A protein surface that mixes exposed hydrophobic side chains with charged ones poses a chemical problem: a binder must cover the greasy patches without stranding a charge or an unpaired backbone group. The site considered here, on an archaeal PIN-domain protein annotated as a putative nucleic acid-binding protein, was of this kind. All structures and changes in binding described below came from computation, and none was measured.

The target sequence was: MEIADTTVISNFTLINRLDILANTIKLCTTEEVIEELKACAEKGILMFEFDVDIKIISMDDEERLAFLKLTEKFGRGEASCLAIGMHRKVSILTDDFDARRFAQRTGIPVSGTIGVLVNAVDRGIISKEEGNELLNRMIEKGFYSPFETLDQLLL

The starting design, a helical minibinder of 81 residues, was: MSIDDLDEEELREYQELGRKYLVRLVRIRKSGEDAEEEFRELIKEMRDNFPRIMERLGEEVDLDDYANIDKIIRLFRRYVI

Co-folded model of the target and the binder:
Amino acid sequence: MEIADTTVISNFTLINRLDILANTIKLCTTEEVIEELKACAEKGILMFEFDVDIKIISMDDEERLAFLKLTEKFGRGEASCLAIGMHRKVSILTDDFDARRFAQRTGIPVSGTIGVLVNAVDRGIISKEEGNELLNRMIEKGFYSPFETLDQLLL
Amino acid sequence: MSIDDLDEEELREYQELGRKYLVRLVRIRKSGEDAEEEFRELIKEMRDNFPRIMERLGEEVDLDDYANIDKIIRLFRRYVI
């Protein structure tokens, strides 16, 4: 189970390939992330209508206390993913620099869009060529990627 | 060095170093020649610069055993990509 934030979900949504994300991982997210995606859709930034199964995770009481503190620095979607990642043995998926920094500092397993694409290629869900094409389309849509191709990351 | 003491530019350089280590690990895995010696040298360097990450990886796999390089690559990806 991996809990994806708005940044990762939107990268796949903007290129109409949320199916790849849902097929590569057991996709979970939070109500707070869903609220952010709906707000983006209302502004016309993306289309938030998809036929993929996404499990929505609710925070328990301890997680909600951490969440409230985290909203002092992070958006609600990011704070909800971090709060759950702090209290459960699960990975979070985010491309946000500050959220990744916090996760690394506190020992929360964290990956992002590149990690999903590499995983999808490794599992044979997409070819290397398809993975690179998806990455290129994401970069064209504004994804700031540390890599131009997946080639150096694949065995 | 503590990651808590880094400013934004220094933290970006630290993250970039992690990605460079991942690329070097993959290159070593594909090279075949002198791979085990290069692997040992790289693991030492990674322990020096990423001690917390390497401690966590060491809990899951023997980092000194080149036979584990594929697993080490997959685990290290979780921190850098």
């Amino acid at each position: 189970m991996e809990i994806a934030d708005t940044t990762v979900i939107s990268n796949f949504t903007l290129i109409n390939r949320l199916d790849i994300l849902a097929n590569t991982i057991k996709l979970c997210t939070t109500e707070e992330v869903i609220e952010e995606l709906k707000a983006c859709a209302e502004k016309g930034i993306l289309m938030f209508e998809f036929d993929v199964d996404i499990k929505i995770i609710s925070m328990d009481d301890e997680e909600r206390l951490a969440f409230l503190k985290l909203t002092e620095k992070f958006g609600r979607g990011e704070a909800s993913c971090l709060a759950i990642g702090m209290h459960r043995k699960v990975s979070i998926l985010t491309d946000d620099f500050d959220a990744r920094r916090f996760a690394q500092r506190t020992g929360i397993p964290v990956s992002g869009t590149i990690g999903v694409l590499v995983n999808a290629v490794d599992r044979g869900i997409i070819s290397k060529e398809e993975g690179n094409e998806l990455l290129n389309r994401m970069i064209e849509k504004g994804f700031y990627s540390p890599f131009e191709t997946l080639d150096q990351l694949l065995l | 060095m503590s990651i808590d003491d880094l400013d934004e530019e220094e933290l970006r350089e630290y993250q970039e170093l992690g990605r460079k280590y991942l690329v070097r690990l993959v290159r070593i895995r594909k090279s075949g020649e002198d791979a085990e010696e290069e692997f040992r040298e790289l693991i030492k360097e990674m322990r020096d610069n990423f001690p917390r990450i390497m401690e966590r990886l060491g809990e899951e796999v023997d980092l000194d055993d080149y036979a584990n390089i594929d697993k080490i690559i997959r685990l290290f990806r979780r921190y850098v990509i």

The binder's first helix ran from target Phe97 past Phe147 to Leu153 and Leu155, while its C-terminus lay against target Ile114 and Val118. Each variant was built on the parent sequence, meaning the best design so far, and compared with it.

Given V26R, the variant was expected to fall short of the parent sequence in binding the target. Val26, in the binder's first helix, had packed against target Gln152, Leu153 and Leu155. Arginine replaced that packing with a hydrogen bond to the Leu155 backbone, and the pose shifted, costing the distant salt bridge between binder Asp4 and target Arg105. A long, charged side chain probably suited this leucine-rich patch poorly.

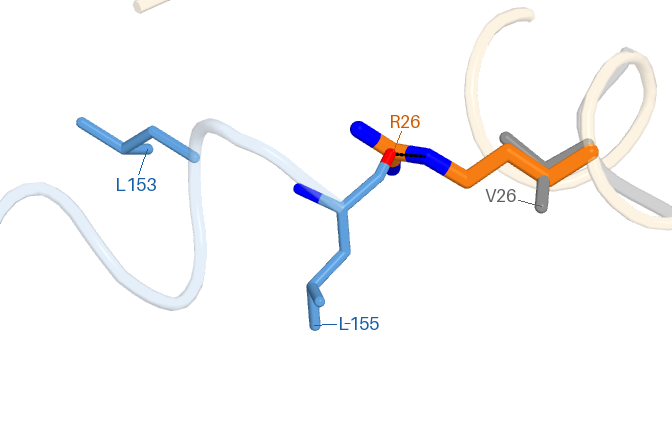
V26R near target Leu153 and Leu155, with the old binder laid onto the new pose, the old side chain in gray, the new one in orange and target residues in blue. The close-ups each come from a single predicted structure, whose polar contacts are dashed; the discussion ignores those that don't recur across predictions.

The L11R+R56K+R78E+I81L variant, modelled in complex with the target, seemed no different as a binder. Arg11 still packed on target Phe97 and Arg101, and Lys56 settled against target Gly107. Glu78 formed a backbone hydrogen bond with target Val110 but approached the like charge of target Glu2. At the binder's C-terminus, Leu81 kept most of the isoleucine's hydrophobic contacts, losing target Phe147 and a backbone bond to Gly115. Gains and losses may have cancelled.

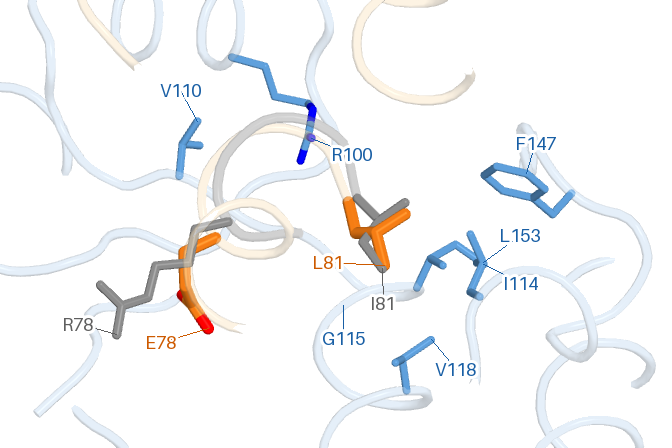
I81L and R78E, shown with target residues including Val110, Ile114, Val118 and Leu153.

Once R12A+R56I+N68K+R78H was made, the predicted interaction with the target was about as strong as before. Ala12 gave up the arginine's packing on target Phe97, while Ile56 packed on target Gly107 and His78 made a backbone bond with target Val110. Binder position 68 had no lasting contact in either form. The Arg12 contact appeared dispensable, at least in this company.

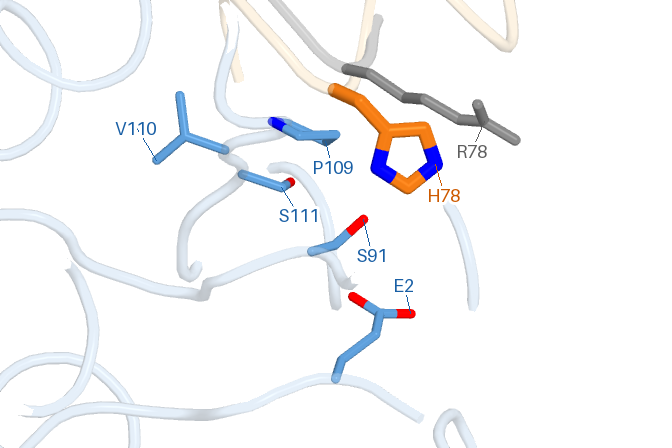
R78H beside target Pro109, Val110 and Ser111.

After L11F, the binder showed a predicted gain in affinity over the parent sequence. Leu11, in the first helix, had rested on target Phe97 and Arg101, and phenylalanine extended that contact to Arg100 and Gln104. A broad ring can lie against both another ring and the hydrocarbon stems of long polar residues, which plausibly helped. Binder Ile3 also gained packing on target Gln104, and the Leu6 backbone bonded to target Arg101, although the Asp4 salt bridge was lost. This variant became the parent sequence.

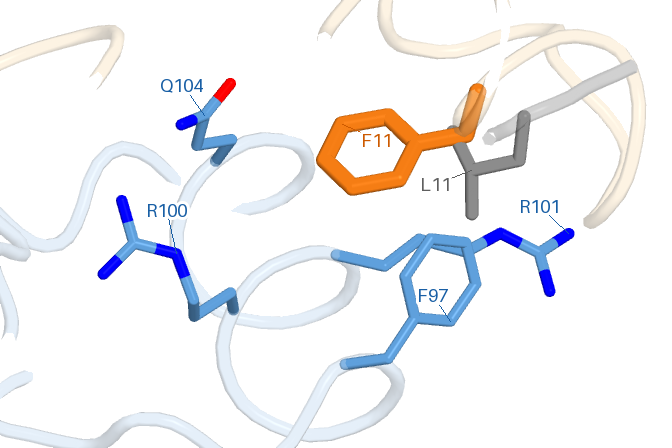
L11F among target Phe97, Arg100, Arg101 and Gln104.

With D4A, the variant was expected to match the parent sequence in binding. Asp4, in the binder's N-terminal loop, by now only grazed target Arg105, and alanine did the same. With the salt bridge already absent, removing the carboxylate apparently cost little.

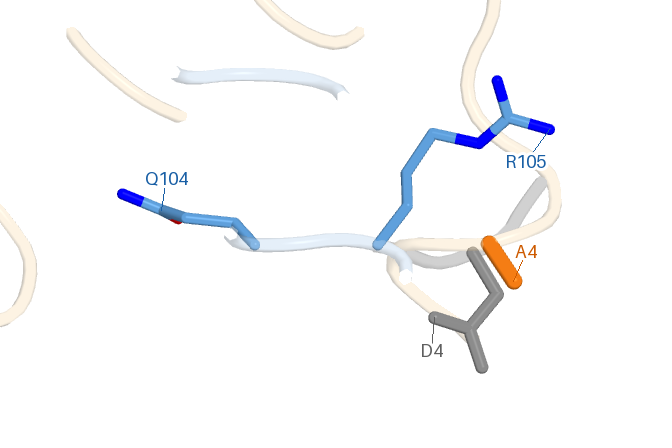
D4A near target Gln104 and Arg105.

Modelled against the target, the F11E variant appeared about as good a binder as its parent. Glutamate kept the packing on target Phe97 and Arg101, lost that on Arg100 and Gln104, and formed a salt bridge with Arg105. The new charge pair may have compensated for the smaller contact surface, suggesting that an aromatic ring was not the only way to fill this position. Phe11 was retained.

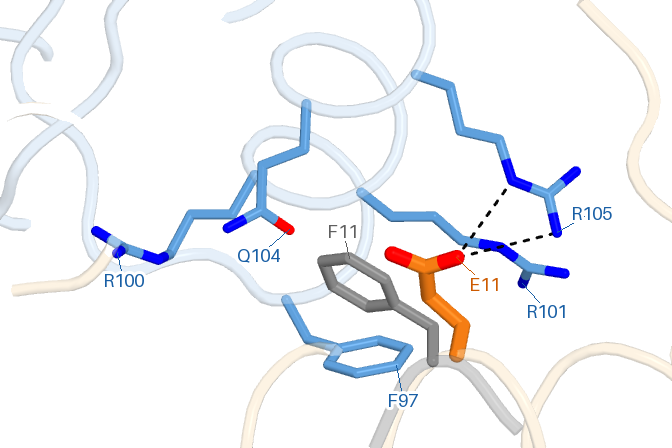
F11E with target Phe97, Arg101 and Arg105.

When L6F+D7S+R29K+R77F was introduced, the modelled interaction was weakened. Arg77, in the binder's fourth helix, had packed on target Val118, paired with Asp122 and hydrogen-bonded to the Leu153 backbone. Phenylalanine packed on Gly115 and Val118 but could make neither polar bond, though binder Arg74 took over the pairing with Asp122. Phe6 lost the backbone bond to target Arg101, while Ser7 and Lys29 behaved much like their predecessors. Losing Arg77 was a plausible cause, but it was not tested alone.

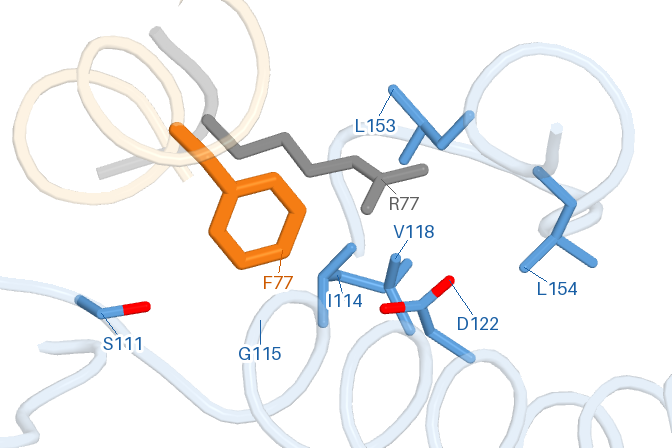
R77F with target Gly115, Val118, Asp122 and Leu153.

Following I81F, the binder was predicted to lose affinity relative to the parent sequence. The terminal isoleucine had nestled among target Ile114, Gly115, Val118 and Leu153, with its backbone bonded to Ser111, Gly112 and Gly115. Phenylalanine reached target Phe147 and added a backbone bond to Arg100, but lost Val118 and all contact with Gly115. Since leucine had kept its packing on both in an earlier variant of unchanged predicted strength, this niche seemed to prefer a branched aliphatic group to a ring.

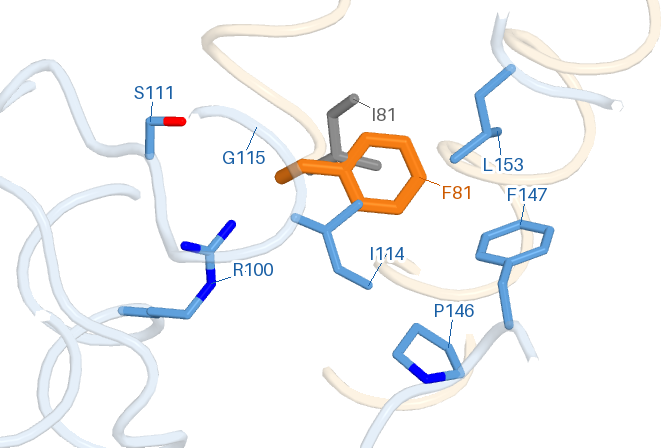
I81F with target Arg100, Ile114, Gly115, Phe147 and Leu153.

Given L6M+E8D+R52A+K71E, the variant was expected to surpass the parent sequence in binding the target. At the start of the binder's first helix, Asp8 kept the glutamate's packing on target Phe97 and its proximity to the acidic Asp98, but added a salt bridge with Arg101. Met6 only brushed Arg101, Ala52 shed the arginine's faint contacts around target Arg105, and position 71 stayed out of the interface. The salt bridge may have helped, as may removing positive charge opposite an arginine-rich helix, but no substitution could be credited individually. All four were carried into the new parent sequence.

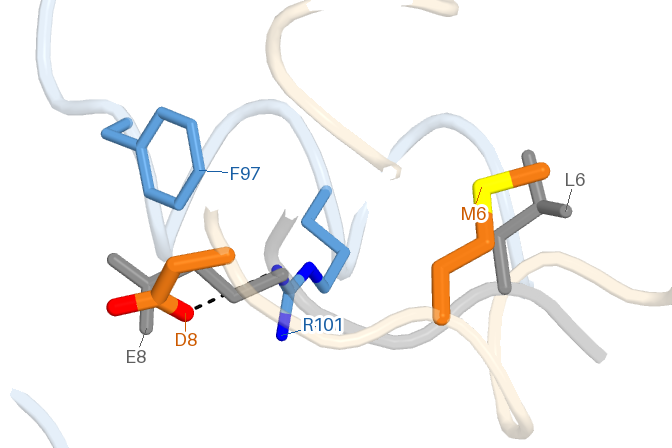
E8D and L6M near target Phe97 and Arg101.

In its modelled complex, the K30N variant seemed neither a stronger nor a weaker binder. Like the lysine in the first helix, asparagine hydrogen-bonded to the backbone of target Leu154 and packed on Leu155. A neutral hydrogen-bond donor apparently served as well as a charged one.

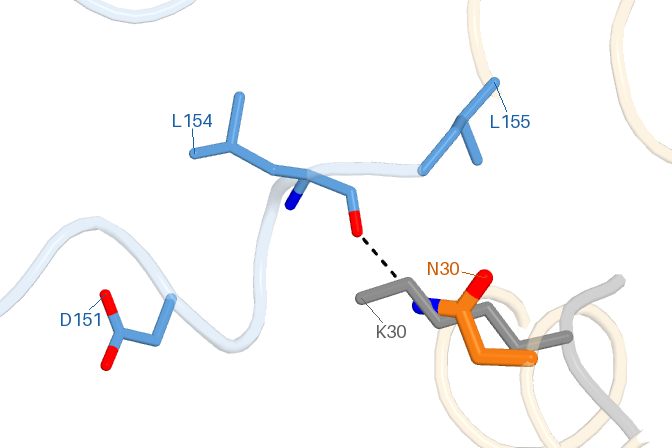
K30N beside target Leu154 and Leu155.

Once M1Q was made, the interaction with the target was predicted to be preserved. The binder's first residue made no persistent contact as either methionine or glutamine, so the interface had little to gain or lose.

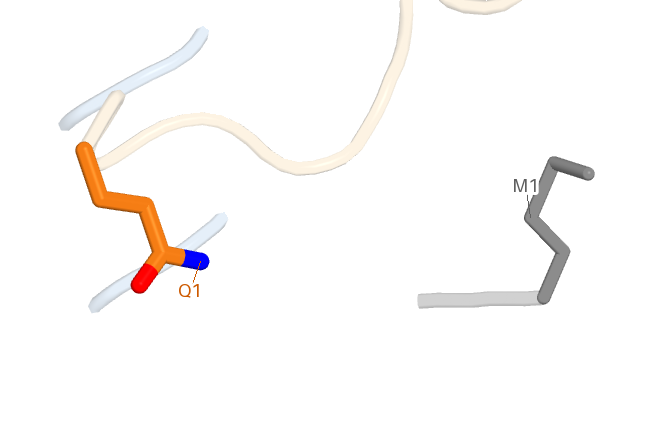
M1Q, with the old binder laid onto the new pose and no target residue close enough to be drawn.

After D7S+F11P+Y14R+V80A, the binder showed a large loss in predicted affinity. Pro11 still touched target Phe97 and Arg101 but no longer Gln104, and Ser7 lacked the backbone bond that Asp7 had been making to Arg101. Arg14 lost the tyrosine's light contact with Gln104, while Ala80, like the valine, barely reached target Arg100. Proline lacks the amide hydrogen that helices rely on and may have distorted the first helix, consistent with binder Asp8 leaving Phe97. The other substitutions could also have contributed.

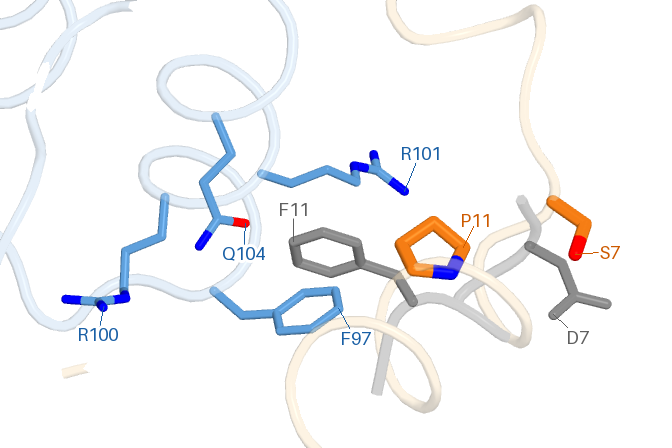
F11P and D7S with target Phe97, Arg101 and Gln104.

With D8Y, the variant was expected to bind less well than the parent sequence. Tyrosine still packed on target Phe97 and removed the like-charge encounter with Asp98, but it forfeited the salt bridge to Arg101. Binder Gln15 also lost its contact with Phe97. The charge pair was probably worth more here than a second ring beside Phe97.

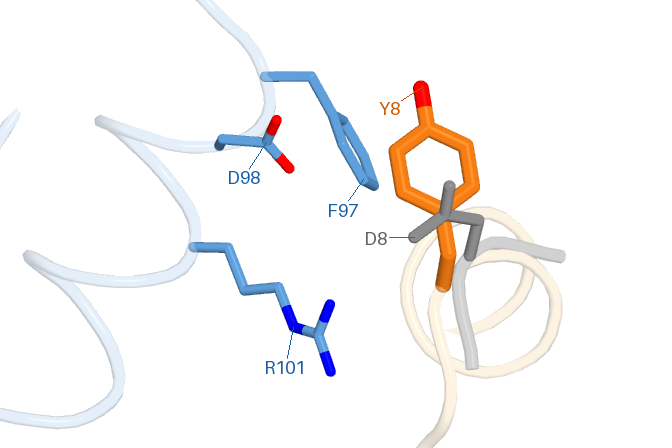
D8Y with target Phe97, Asp98 and Arg101.

The M6Q variant, modelled with the target, looked comparable to its parent as a binder. Methionine had only skimmed target Arg101, and glutamine made no stable contact. Nearby, binder Asp7 gained salt bridges with target Arg101 and Arg105, while Ile3 lost its packing on Gln104 and Arg105. The N-terminal loop seemed able to trade one set of contacts for another.

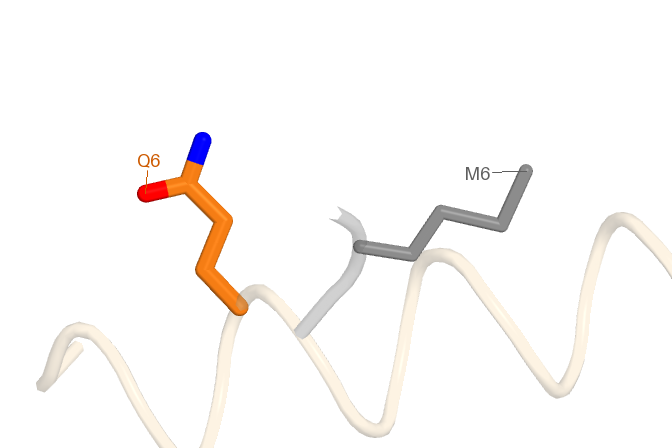
M6Q, with the old binder laid onto the new pose and no target residue within drawing range.

When I3V was introduced, the computed interaction stayed about as strong. Valine, one carbon smaller, kept the loop's packing on target Arg105 but no longer reached Gln104, a contact that apparently mattered little.

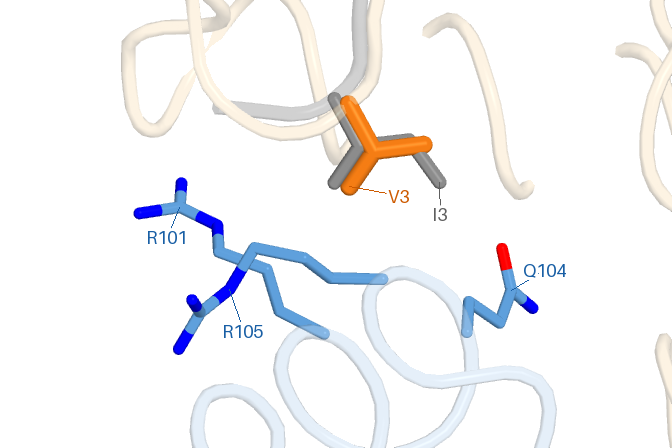
I3V near target Arg101, Gln104 and Arg105.

Following Y14S, the binder was predicted to have lower affinity than the parent sequence. Tyr14 had only grazed target Gln104 and serine made no steady contact, a difference that hardly explained the result. However, binder Ile3 lost its packing on target Arg105, and Gln15 on Phe97. The tyrosine may have supported the first helix and its neighbours, a role that arginine might also have failed to fill earlier.

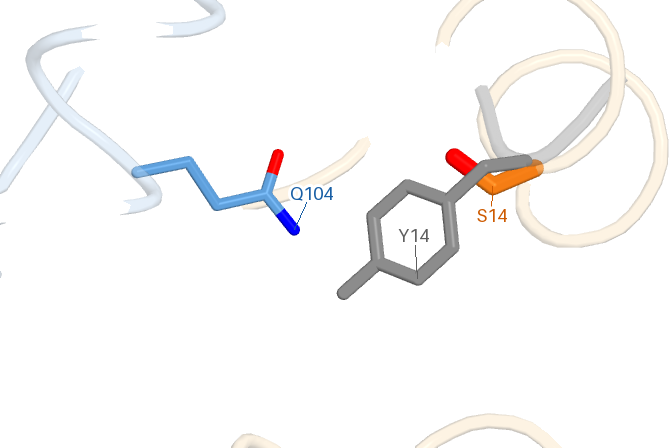
Y14S near target Gln104.

Given V23G+R56Y+I73M+R78E, the variant was expected to fall far short of the parent sequence in binding. Val23 had packed on target Phe147 and Gln152, whereas glycine barely met Gln152. Tyr56 lost a faint contact with target Gly107, Met73 packed on Leu155, and Glu78 remained marginal near Val110 and Ser111. Binder Arg77 also lost its bond to the target Leu153 backbone. Glycine both removes packing and tends to destabilize helices, making it the likeliest cause, although it was not isolated.

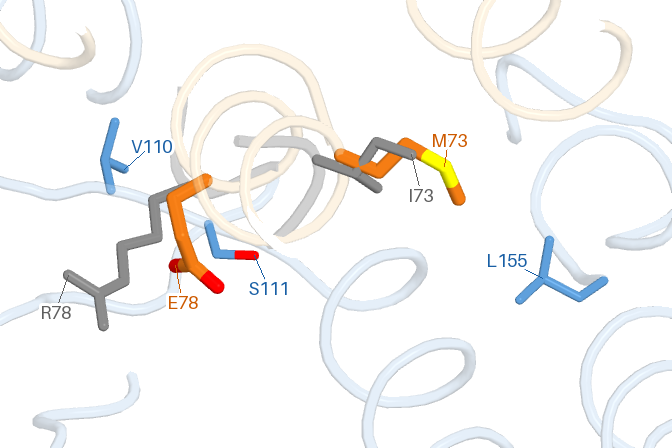
R78E and I73M with target Val110, Ser111 and Leu155.

The best design overall therefore carried L6M+E8D+L11F+R52A+K71E. It was predicted to bind far better than the starting design, with a confidently modelled interface.

Its sequence was: MSIDDMDDEEFREYQELGRKYLVRLVRIRKSGEDAEEEFRELIKEMRDNFPAIMERLGEEVDLDDYANIDEIIRLFRRYVI

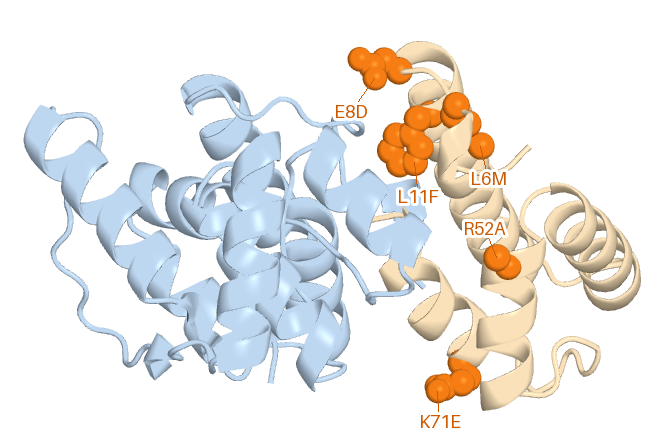
The whole final complex, with the target in pale blue, the binder in pale orange and side chains that differ from the start as orange spheres.

Taken together, the predictions favored a binder with an intact first helix spanning two chemically different regions. Opposite target Phe97 and its neighbouring arginines, they favored aspartate at binder position 8, paired with Arg101, and either a broad ring or a salt-bridging acid at position 11, with Tyr14 retained nearby. Opposite target Phe147, Leu153 and Leu155, they favored compact hydrophobic side chains such as Val23 and Val26, and a hydrogen-bond donor at position 30. At the binder's C-terminal end, they favored a branched aliphatic residue at position 81 against target Ile114 and Val118 and, less certainly, Arg77 bridging to target Asp122.

Binder positions 1, 3, 4 and 6 tolerated the single substitutions tried. The predictions argued against arginine at position 26, aromatic rings at 8 or 81 and a small side chain at 14. On the evidence of combined substitutions only, they also argued against proline or glycine within the first helix.